# Mutating a minibinder against a MarR family regulator

The target is a MarR family transcriptional regulator from Serinibacter arcticus.

Target sequence: MSDVADLAARGAWKQTESLTLLREVMGLESGVRAHLASATGLSETEVQALEHLSRRPIGPAEIARLLDVSTAASTGIVDRLEAKGHVERRPHGRDRRRTEVVLTDSARREVVSHLGAMFRSIAEVDASLTEEERVVVVRFLRGAITAAEAAS

Starting binder: SEEELEEELAESRRIIDEAIEKDENATEEEAERLRSLFLEVGRKSPLMAFVIESMAAEGISVKTILDIFA

Predicted complex (target, then binder):
Amino acid sequence: MSDVADLAARGAWKQTESLTLLREVMGLESGVRAHLASATGLSETEVQALEHLSRRPIGPAEIARLLDVSTAASTGIVDRLEAKGHVERRPHGRDRRRTEVVLTDSARREVVSHLGAMFRSIAEVDASLTEEERVVVVRFLRGAITAAEAAS
Amino acid sequence: SEEELEEELAESRRIIDEAIEKDENATEEEAERLRSLFLEVGRKSPLMAFVIESMAAEGISVKTILDIFA
């Protein structure tokens, strides 16, 4: 953003609607997580816990480490997810004194149900483009991606 | 660790492969595209990988997932 301010100060940056919308799209991933959290009644941190659990069962201590939260906070997260039916606790297969947390099909179904309409709407917008319009959109987006990758 | 990464990828690959196997209409080309998409998206967005995996696990077709994300 400071680079944009420098460009604007020199008259090299125009505030166009396309550039404003590009910036908004670039922030969408955090918006998607926030939307999912709101729709499911979860915090964003709880959604992040589900992201990790989707890959494999893990224990509360590992959840705390992965989310960079206390073990008490991790236990609270698991309690709330379990109360909603999104995870289950079970004894660890190799050490019965330890607990592991497992994602349920209910959690996956919630993700699909709440995000499906959004993705369908985006796909319908894309499908509504003429061939000529799509060429222009692709050129703009690819240019922006290339610029962002070069800056990193 | 490398061992943890391989274990994590193996489970995700299993879920994706199982979904492909259950989808009677998926072509070999579409199956390979889904596998590649999952890895590419997962490197950039753990959230989107979770979404794709969830759709696959819930029986959404390979073609539909590709239509949305590929």

Every structure and effect described here is computed, not measured.

## Step 1: L47R and I68V

Does the binder with L47R and I68V bind more tightly or more loosely than the reference, the best design so far?

Prediction: More loosely.

In the reference, binder L47 in helix 3 rests against target V32, R33 and E51, while I68 in helix 4 meets target F119. The variant cannot be placed reliably. Arginine may be unwelcome beside R33, or valine too short for F119. The starting binder remains the reference.

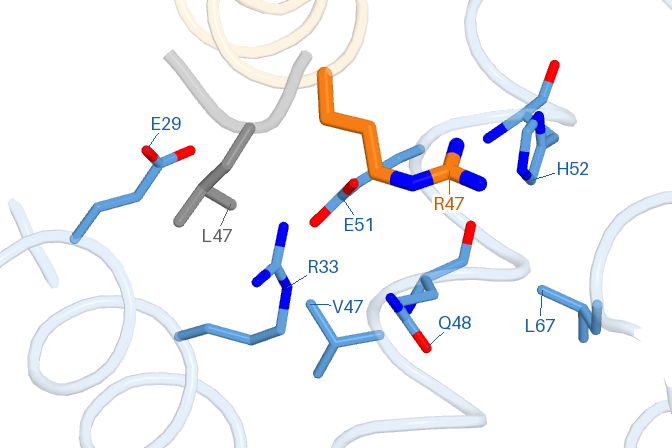
L47R overlaid on the earlier pose near target E29, R33 and E51, with the old side chain gray, the new one orange and target residues blue. Dashes in these pictures mark polar contacts in a single prediction; the description keeps to bonds found in a majority of the models.

## Step 2: A10S and P46R

Imagine a version differing only by A10S and P46R. How would its affinity compare?

Prediction: Higher than the reference.

At binder position 46 in helix 3, proline only grazes target E51, whereas arginine reaches target H52, packing and hydrogen bonding there. In helix 1, S10 brushes target R55 and R56, where alanine had no lasting contact, and E11 gains a backbone hydrogen bond to R55's backbone. Either mutation could contribute, and both are carried forward.

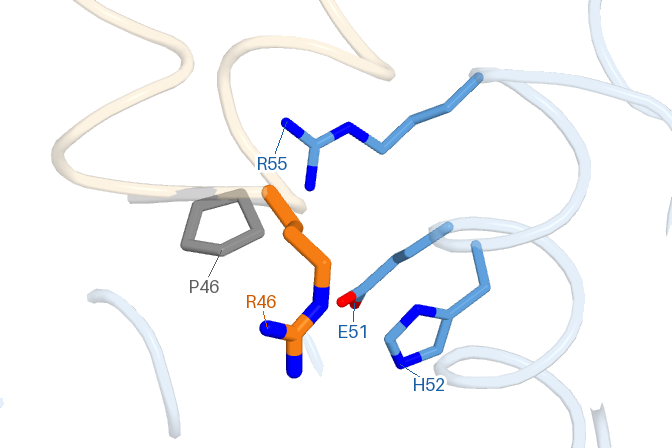
P46R with target E51, H52 and R55.

## Step 3: R46V and L47H

Do R46V and L47H impair binding?

Prediction: Yes, severely.

Valine cannot make binder R46's hydrogen bond to target H52. Histidine puts a polar ring where L47 fits among target E29, V32, R33 and E51. Both changes could hurt, but no dependable pose emerges to distinguish them. Neither is kept.

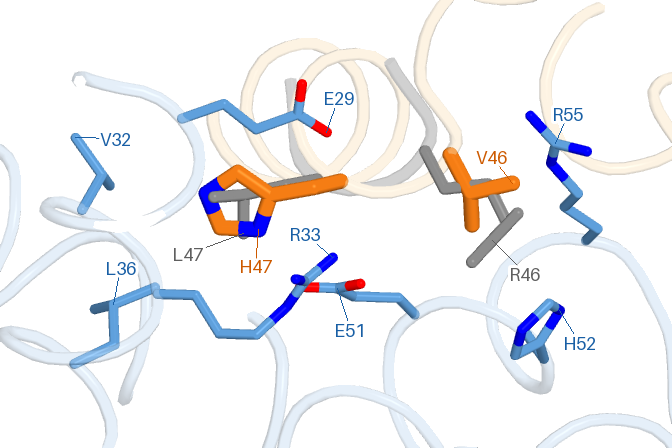
R46V and L47H near target V32, R33, E51 and H52.

## Step 4: E7Y and F50H

What do E7Y and F50H do to affinity?

Prediction: They lower it sharply.

Binder E7 in helix 1 only skims target R56, but F50 in helix 3 nestles among target L50, E51, S54, L103 and V111. The variant's placement is uncertain. A smaller, more polar ring in this largely hydrophobic pocket is the likelier cause, and the reference stands.

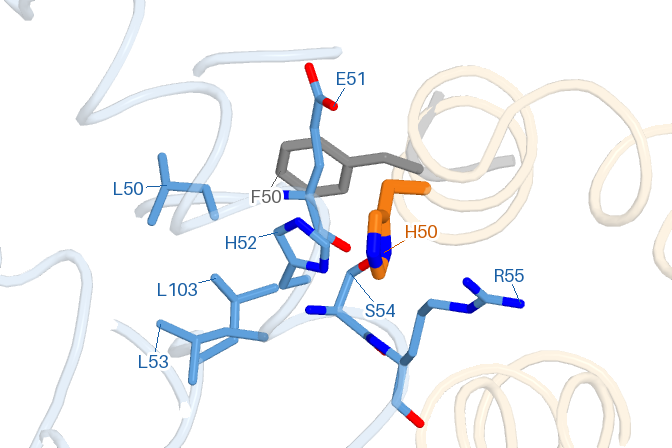
F50H overlaid on the earlier pose near target L50, E51, S54 and L103.

## Step 5: G42A and E53D

Does the G42A and E53D variant bind more tightly or more loosely?

Prediction: Much more tightly.

Binder G42 in helix 2 makes only glancing contact with target R55, whereas A42 hydrogen bonds to it through the backbone. In helix 3, D53 keeps the salt bridge to target R108 but gives up packing against target S54. Binder S54 also gains a hydrogen bond to R108. Alanine may steady its helix, and the shorter acid may position R108 better. The pair enters the reference.

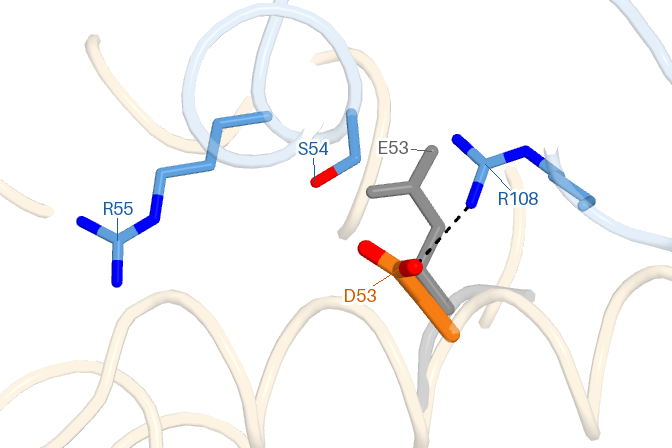
E53D with target S54, R55 and R108.

## Step 6: S54A and K63E

Suppose the binder carries S54A and K63E. How would its affinity compare?

Prediction: Lower than the reference.

Alanine at binder position 54 still lies against target R108 and V111 but lacks the hydroxyl that bonds to R108. Position 63 in helix 4 has no persistent contact either way. The lost hydrogen bond is the simplest explanation, though the charge reversal may matter too. Both are discarded.

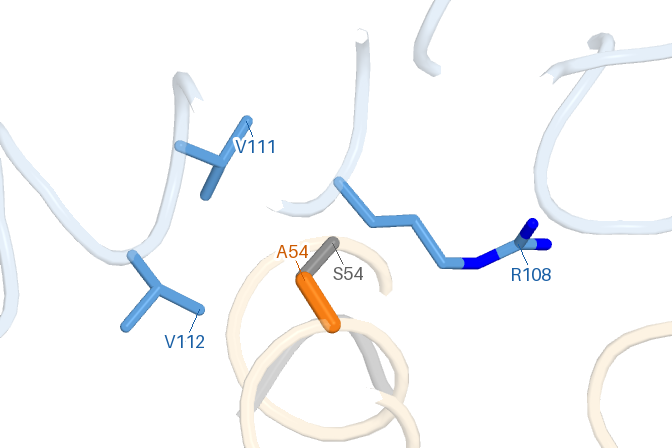
S54A with target R108, V111 and V112.

## Step 7: L9W and F50G

Is binding impaired by L9W and F50G?

Prediction: Yes, greatly.

Binder L9 in helix 1 leans on target R55, where tryptophan may be too bulky. Glycine removes the F50 ring from the pocket by target L50, L103 and V111, and tends to destabilize helices. No reliable complex is found, and the reference is unchanged.

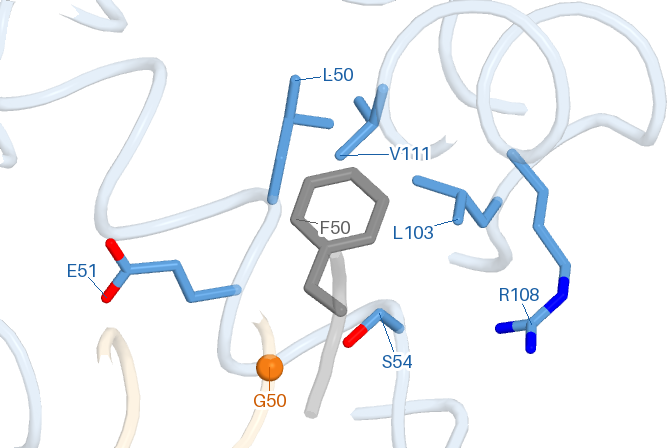
F50G with target L50, L103 and V111.

## Step 8: L47V and F69H

How do L47V and F69H affect affinity?

Prediction: They reduce it substantially.

Valine shortens the binder side chain that reaches target V32, R33 and E51. Histidine makes position 69, which meets target F119 from helix 4, more polar. Two nonpolar contacts may weaken together, although the pose is too uncertain to confirm this. Neither mutation stays.

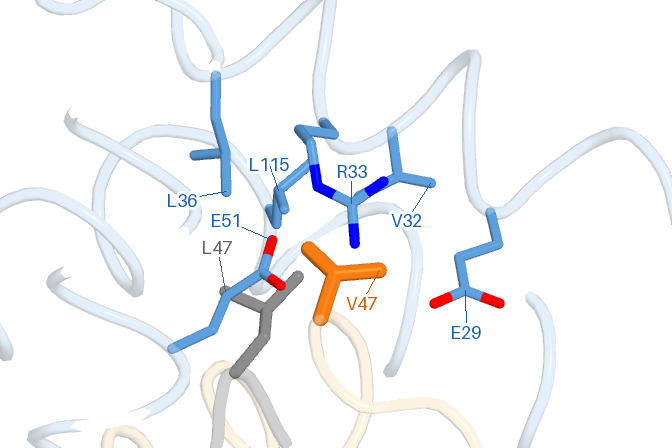
L47V with target V32, R33 and E51.

## Step 9: I16V and T64E

With I16V and T64E, is binding tighter or looser?

Prediction: Neither; it is about the same.

Binder position 16 in helix 1 stays clear of the target. In helix 4, E64 forms a salt bridge with target R120, where threonine had no stable contact. Meanwhile, binder S12 loses its hydrogen bond to the backbone of target S54, perhaps offsetting that gain. The reference is retained.

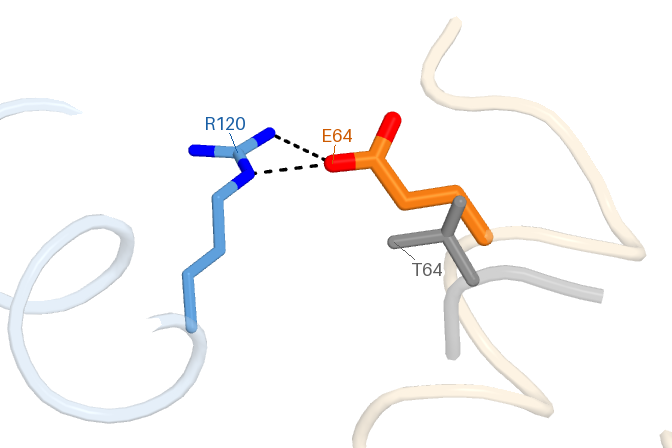
T64E with target R120.

## Step 10: E8R and I68Y

Picture the reference with E8R and I68Y. How would its affinity compare?

Prediction: Roughly unchanged.

Binder E8 in helix 1 lightly touches target R55 and R56, and arginine brings a like charge near R56. Y68 trades isoleucine's contact with target F119 for packing against target R120 and A123. The effects may be small or may cancel, and neither mutation is adopted.

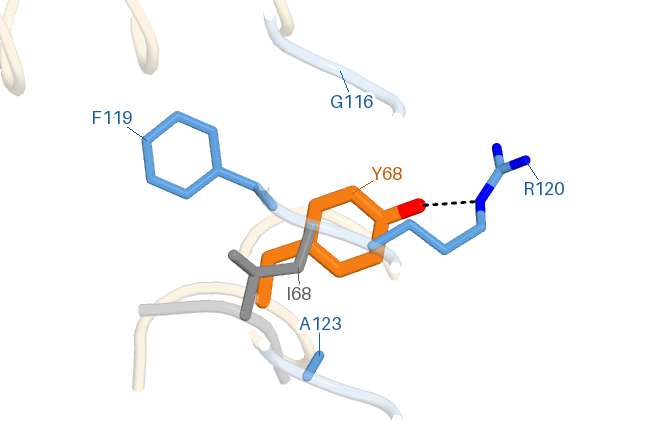
I68Y with target F119, R120 and A123.

## Step 11: I15K and I68L

Do I15K and I68L weaken binding?

Prediction: No; binding is left intact.

Like isoleucine, binder K15 in helix 1 lies against target R108. It adds a salt bridge to target D105, but also a positive charge beside R108. L68 preserves the contact with target F119. Elsewhere, binder E58 comes near the like-charged D105, and F50 loses touch with target L103. Gains and costs seem to balance, so the reference stays.

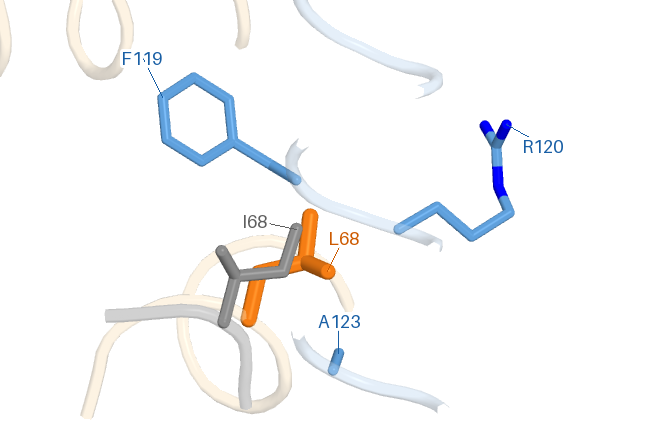
I68L with target F119, R120 and A123.

## Step 12: E58D and F69L

What happens to affinity with E58D and F69L?

Prediction: It falls steeply.

Binder E58 in helix 3 reaches target R109 and V112, but the shorter aspartate retains only V112. L69 still meets target F119, though without an aromatic ring. Lost reach or poorer packing could contribute, but these modest contact changes do not fully explain so large a drop. Both are set aside.

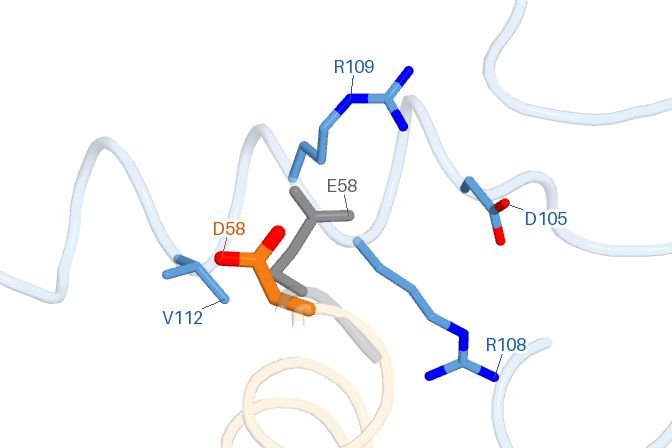
E58D with target R108, R109 and V112.

## Step 13: E8Y and F50N

Does the E8Y and F50N variant hold the target more tightly or more loosely?

Prediction: Far more loosely.

Binder E8 is marginal to target R55 and R56, whereas asparagine replaces the well-packed F50 ring with a small polar group. The variant has no trustworthy pose and is dropped. As with histidine and glycine, an underfilled pocket is plausible, though each came with a second mutation.

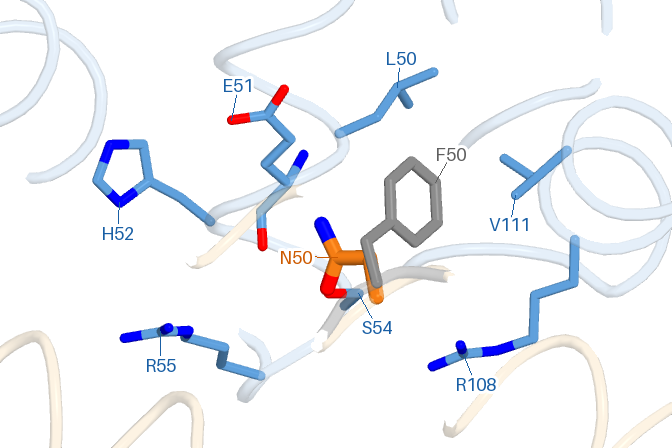
F50N overlaid on the earlier pose near target L50, E51, S54 and V111.

## Step 14: E24P and E30Q

Imagine introducing E24P and E30Q. How would affinity compare?

Prediction: It is comparable to the reference.

Binder position 24 lies in a loop and position 30 in helix 2. Neither engages the target consistently before or after, which probably explains why losing two negative charges matters little. The reference carries on unchanged.

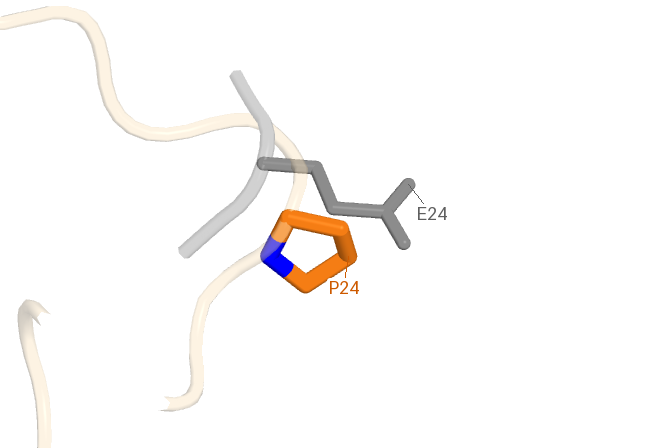
E24P, with no target residue close enough to draw.

## Step 15: M48T and T64E

Do M48T and T64E impair binding?

Prediction: No, they improve it.

The smaller T48 in binder helix 3 keeps methionine's contact with target F119, and E64 again adds a salt bridge to target R120. Binder L47 gains target L115, and M55 gains target V112 and G116, while binder S54 leaves V111 and E58 leaves V112.

Threonine may let the helix settle differently. T64E gave no net predicted gain alongside I16V, but neither mutation is tried alone, so the credit stays with the pair. Both join the reference.

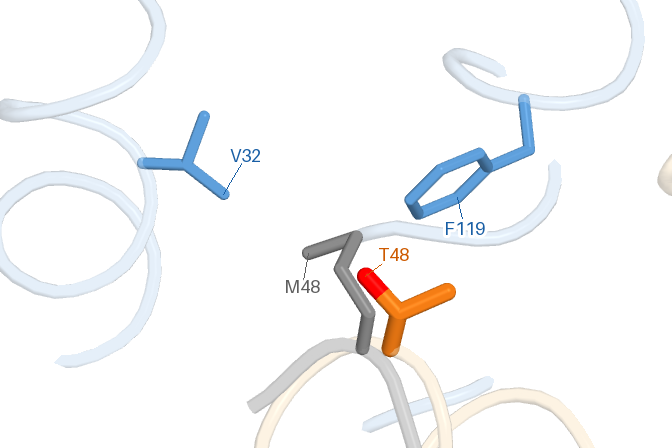
M48T with target V32 and F119.

## Step 16: E11V and E58Y

What do E11V and E58Y do to affinity?

Prediction: They cut it markedly.

Binder E11 bonds to target R55 backbone to backbone, which valine could in principle preserve. Tyrosine replaces the acid lying against target R109 with a bulky, neutral ring. With no credible pose the cause is unclear, although both this and E58D could disturb the fit against R109. Neither mutation is kept.

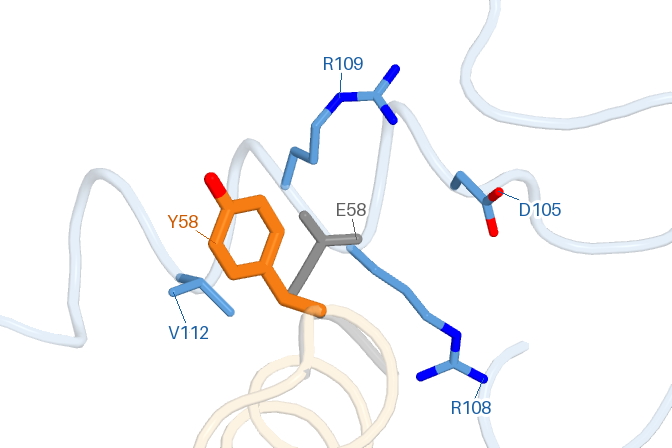
E58Y overlaid on the earlier pose near target R108, R109 and V112.

## Step 17: S54D and E64M

Do S54D and E64M make binding tighter or looser?

Prediction: Much looser.

Methionine cannot maintain binder E64's salt bridge to target R120. Aspartate might seem suited to target R108, but it replaces a small hydrogen-bonding serine and adds a charge beside binder D53. The variant cannot be positioned with confidence and is discarded. Together with S54A, it suggests that this site prefers a small, neutral, polar side chain.

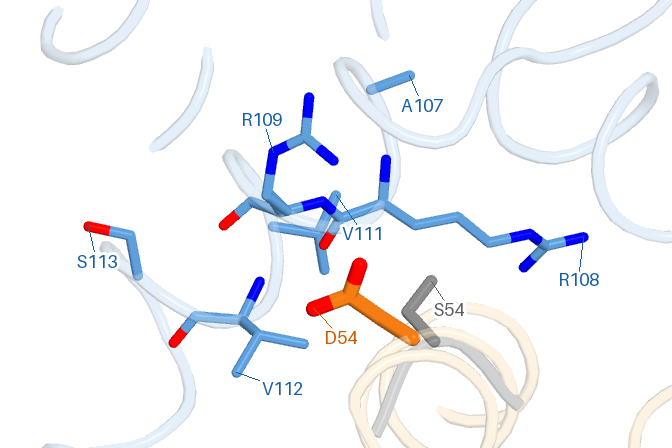
S54D overlaid on the earlier pose near target R108, V111 and V112.

## Step 18: E7Q and E8S

Consider a version with E7Q and E8S. How would its affinity compare?

Prediction: About equal to the reference.

Binder Q7 grazes target R56, and S8 grazes target R55 and R56, just as the glutamates did. Negative charge seems dispensable at this edge. The reference stays.

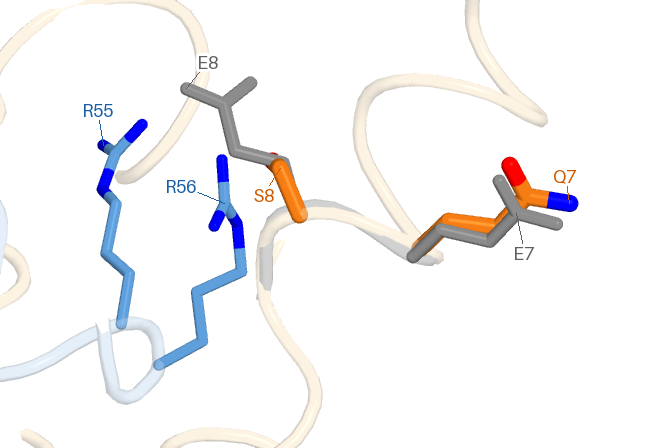
E7Q and E8S with target R55 and R56.

## What this target wants from a binder

The best design comes from step 15 and carries A10S, G42A, P46R, M48T, E53D and T64E. Its modelled interface is confident, and its predicted binding is far better than the starting binder's.

Final binder: SEEELEEELSESRRIIDEAIEKDENATEEEAERLRSLFLEVARKSRLTAFVIDSMAAEGISVKEILDIFA

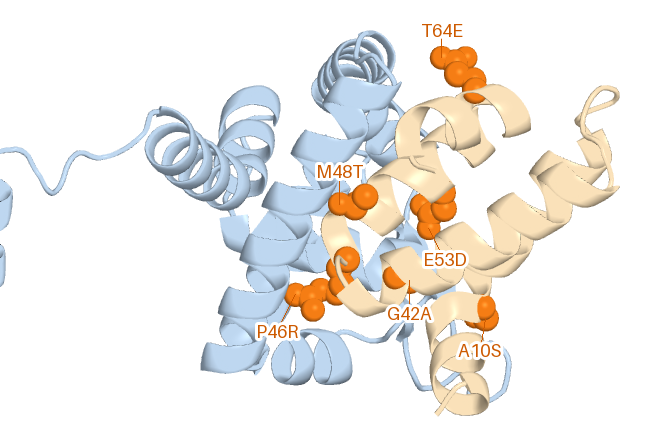
The final complex, with the target pale blue, the binder pale orange and the changed side chains as orange spheres.

The predictions favor a nonpolar core on binder helix 3: phenylalanine at 50 against target L50, L103 and V111, and leucine at 47 against target V32, R33 and L115. Binder T48, V51, I68 and F69 surround target F119. Position 68 tolerates leucine or tyrosine, while 69 appears best left as phenylalanine.

Around that core, they favor specific polar partners. Binder R46 pairs with target E51 and H52, D53 and S54 hold target R108, E58 lies along target R109, and E64 bridges to target R120. Backbone groups at binder positions 10 to 12 and 42 secure target R55.

They argue against smaller or polar residues at 47 and 50, and against replacing R46, S54, E58 or F69, although all this evidence comes from paired mutations. Binder positions 7, 8, 24 and 30 appear to leave more freedom.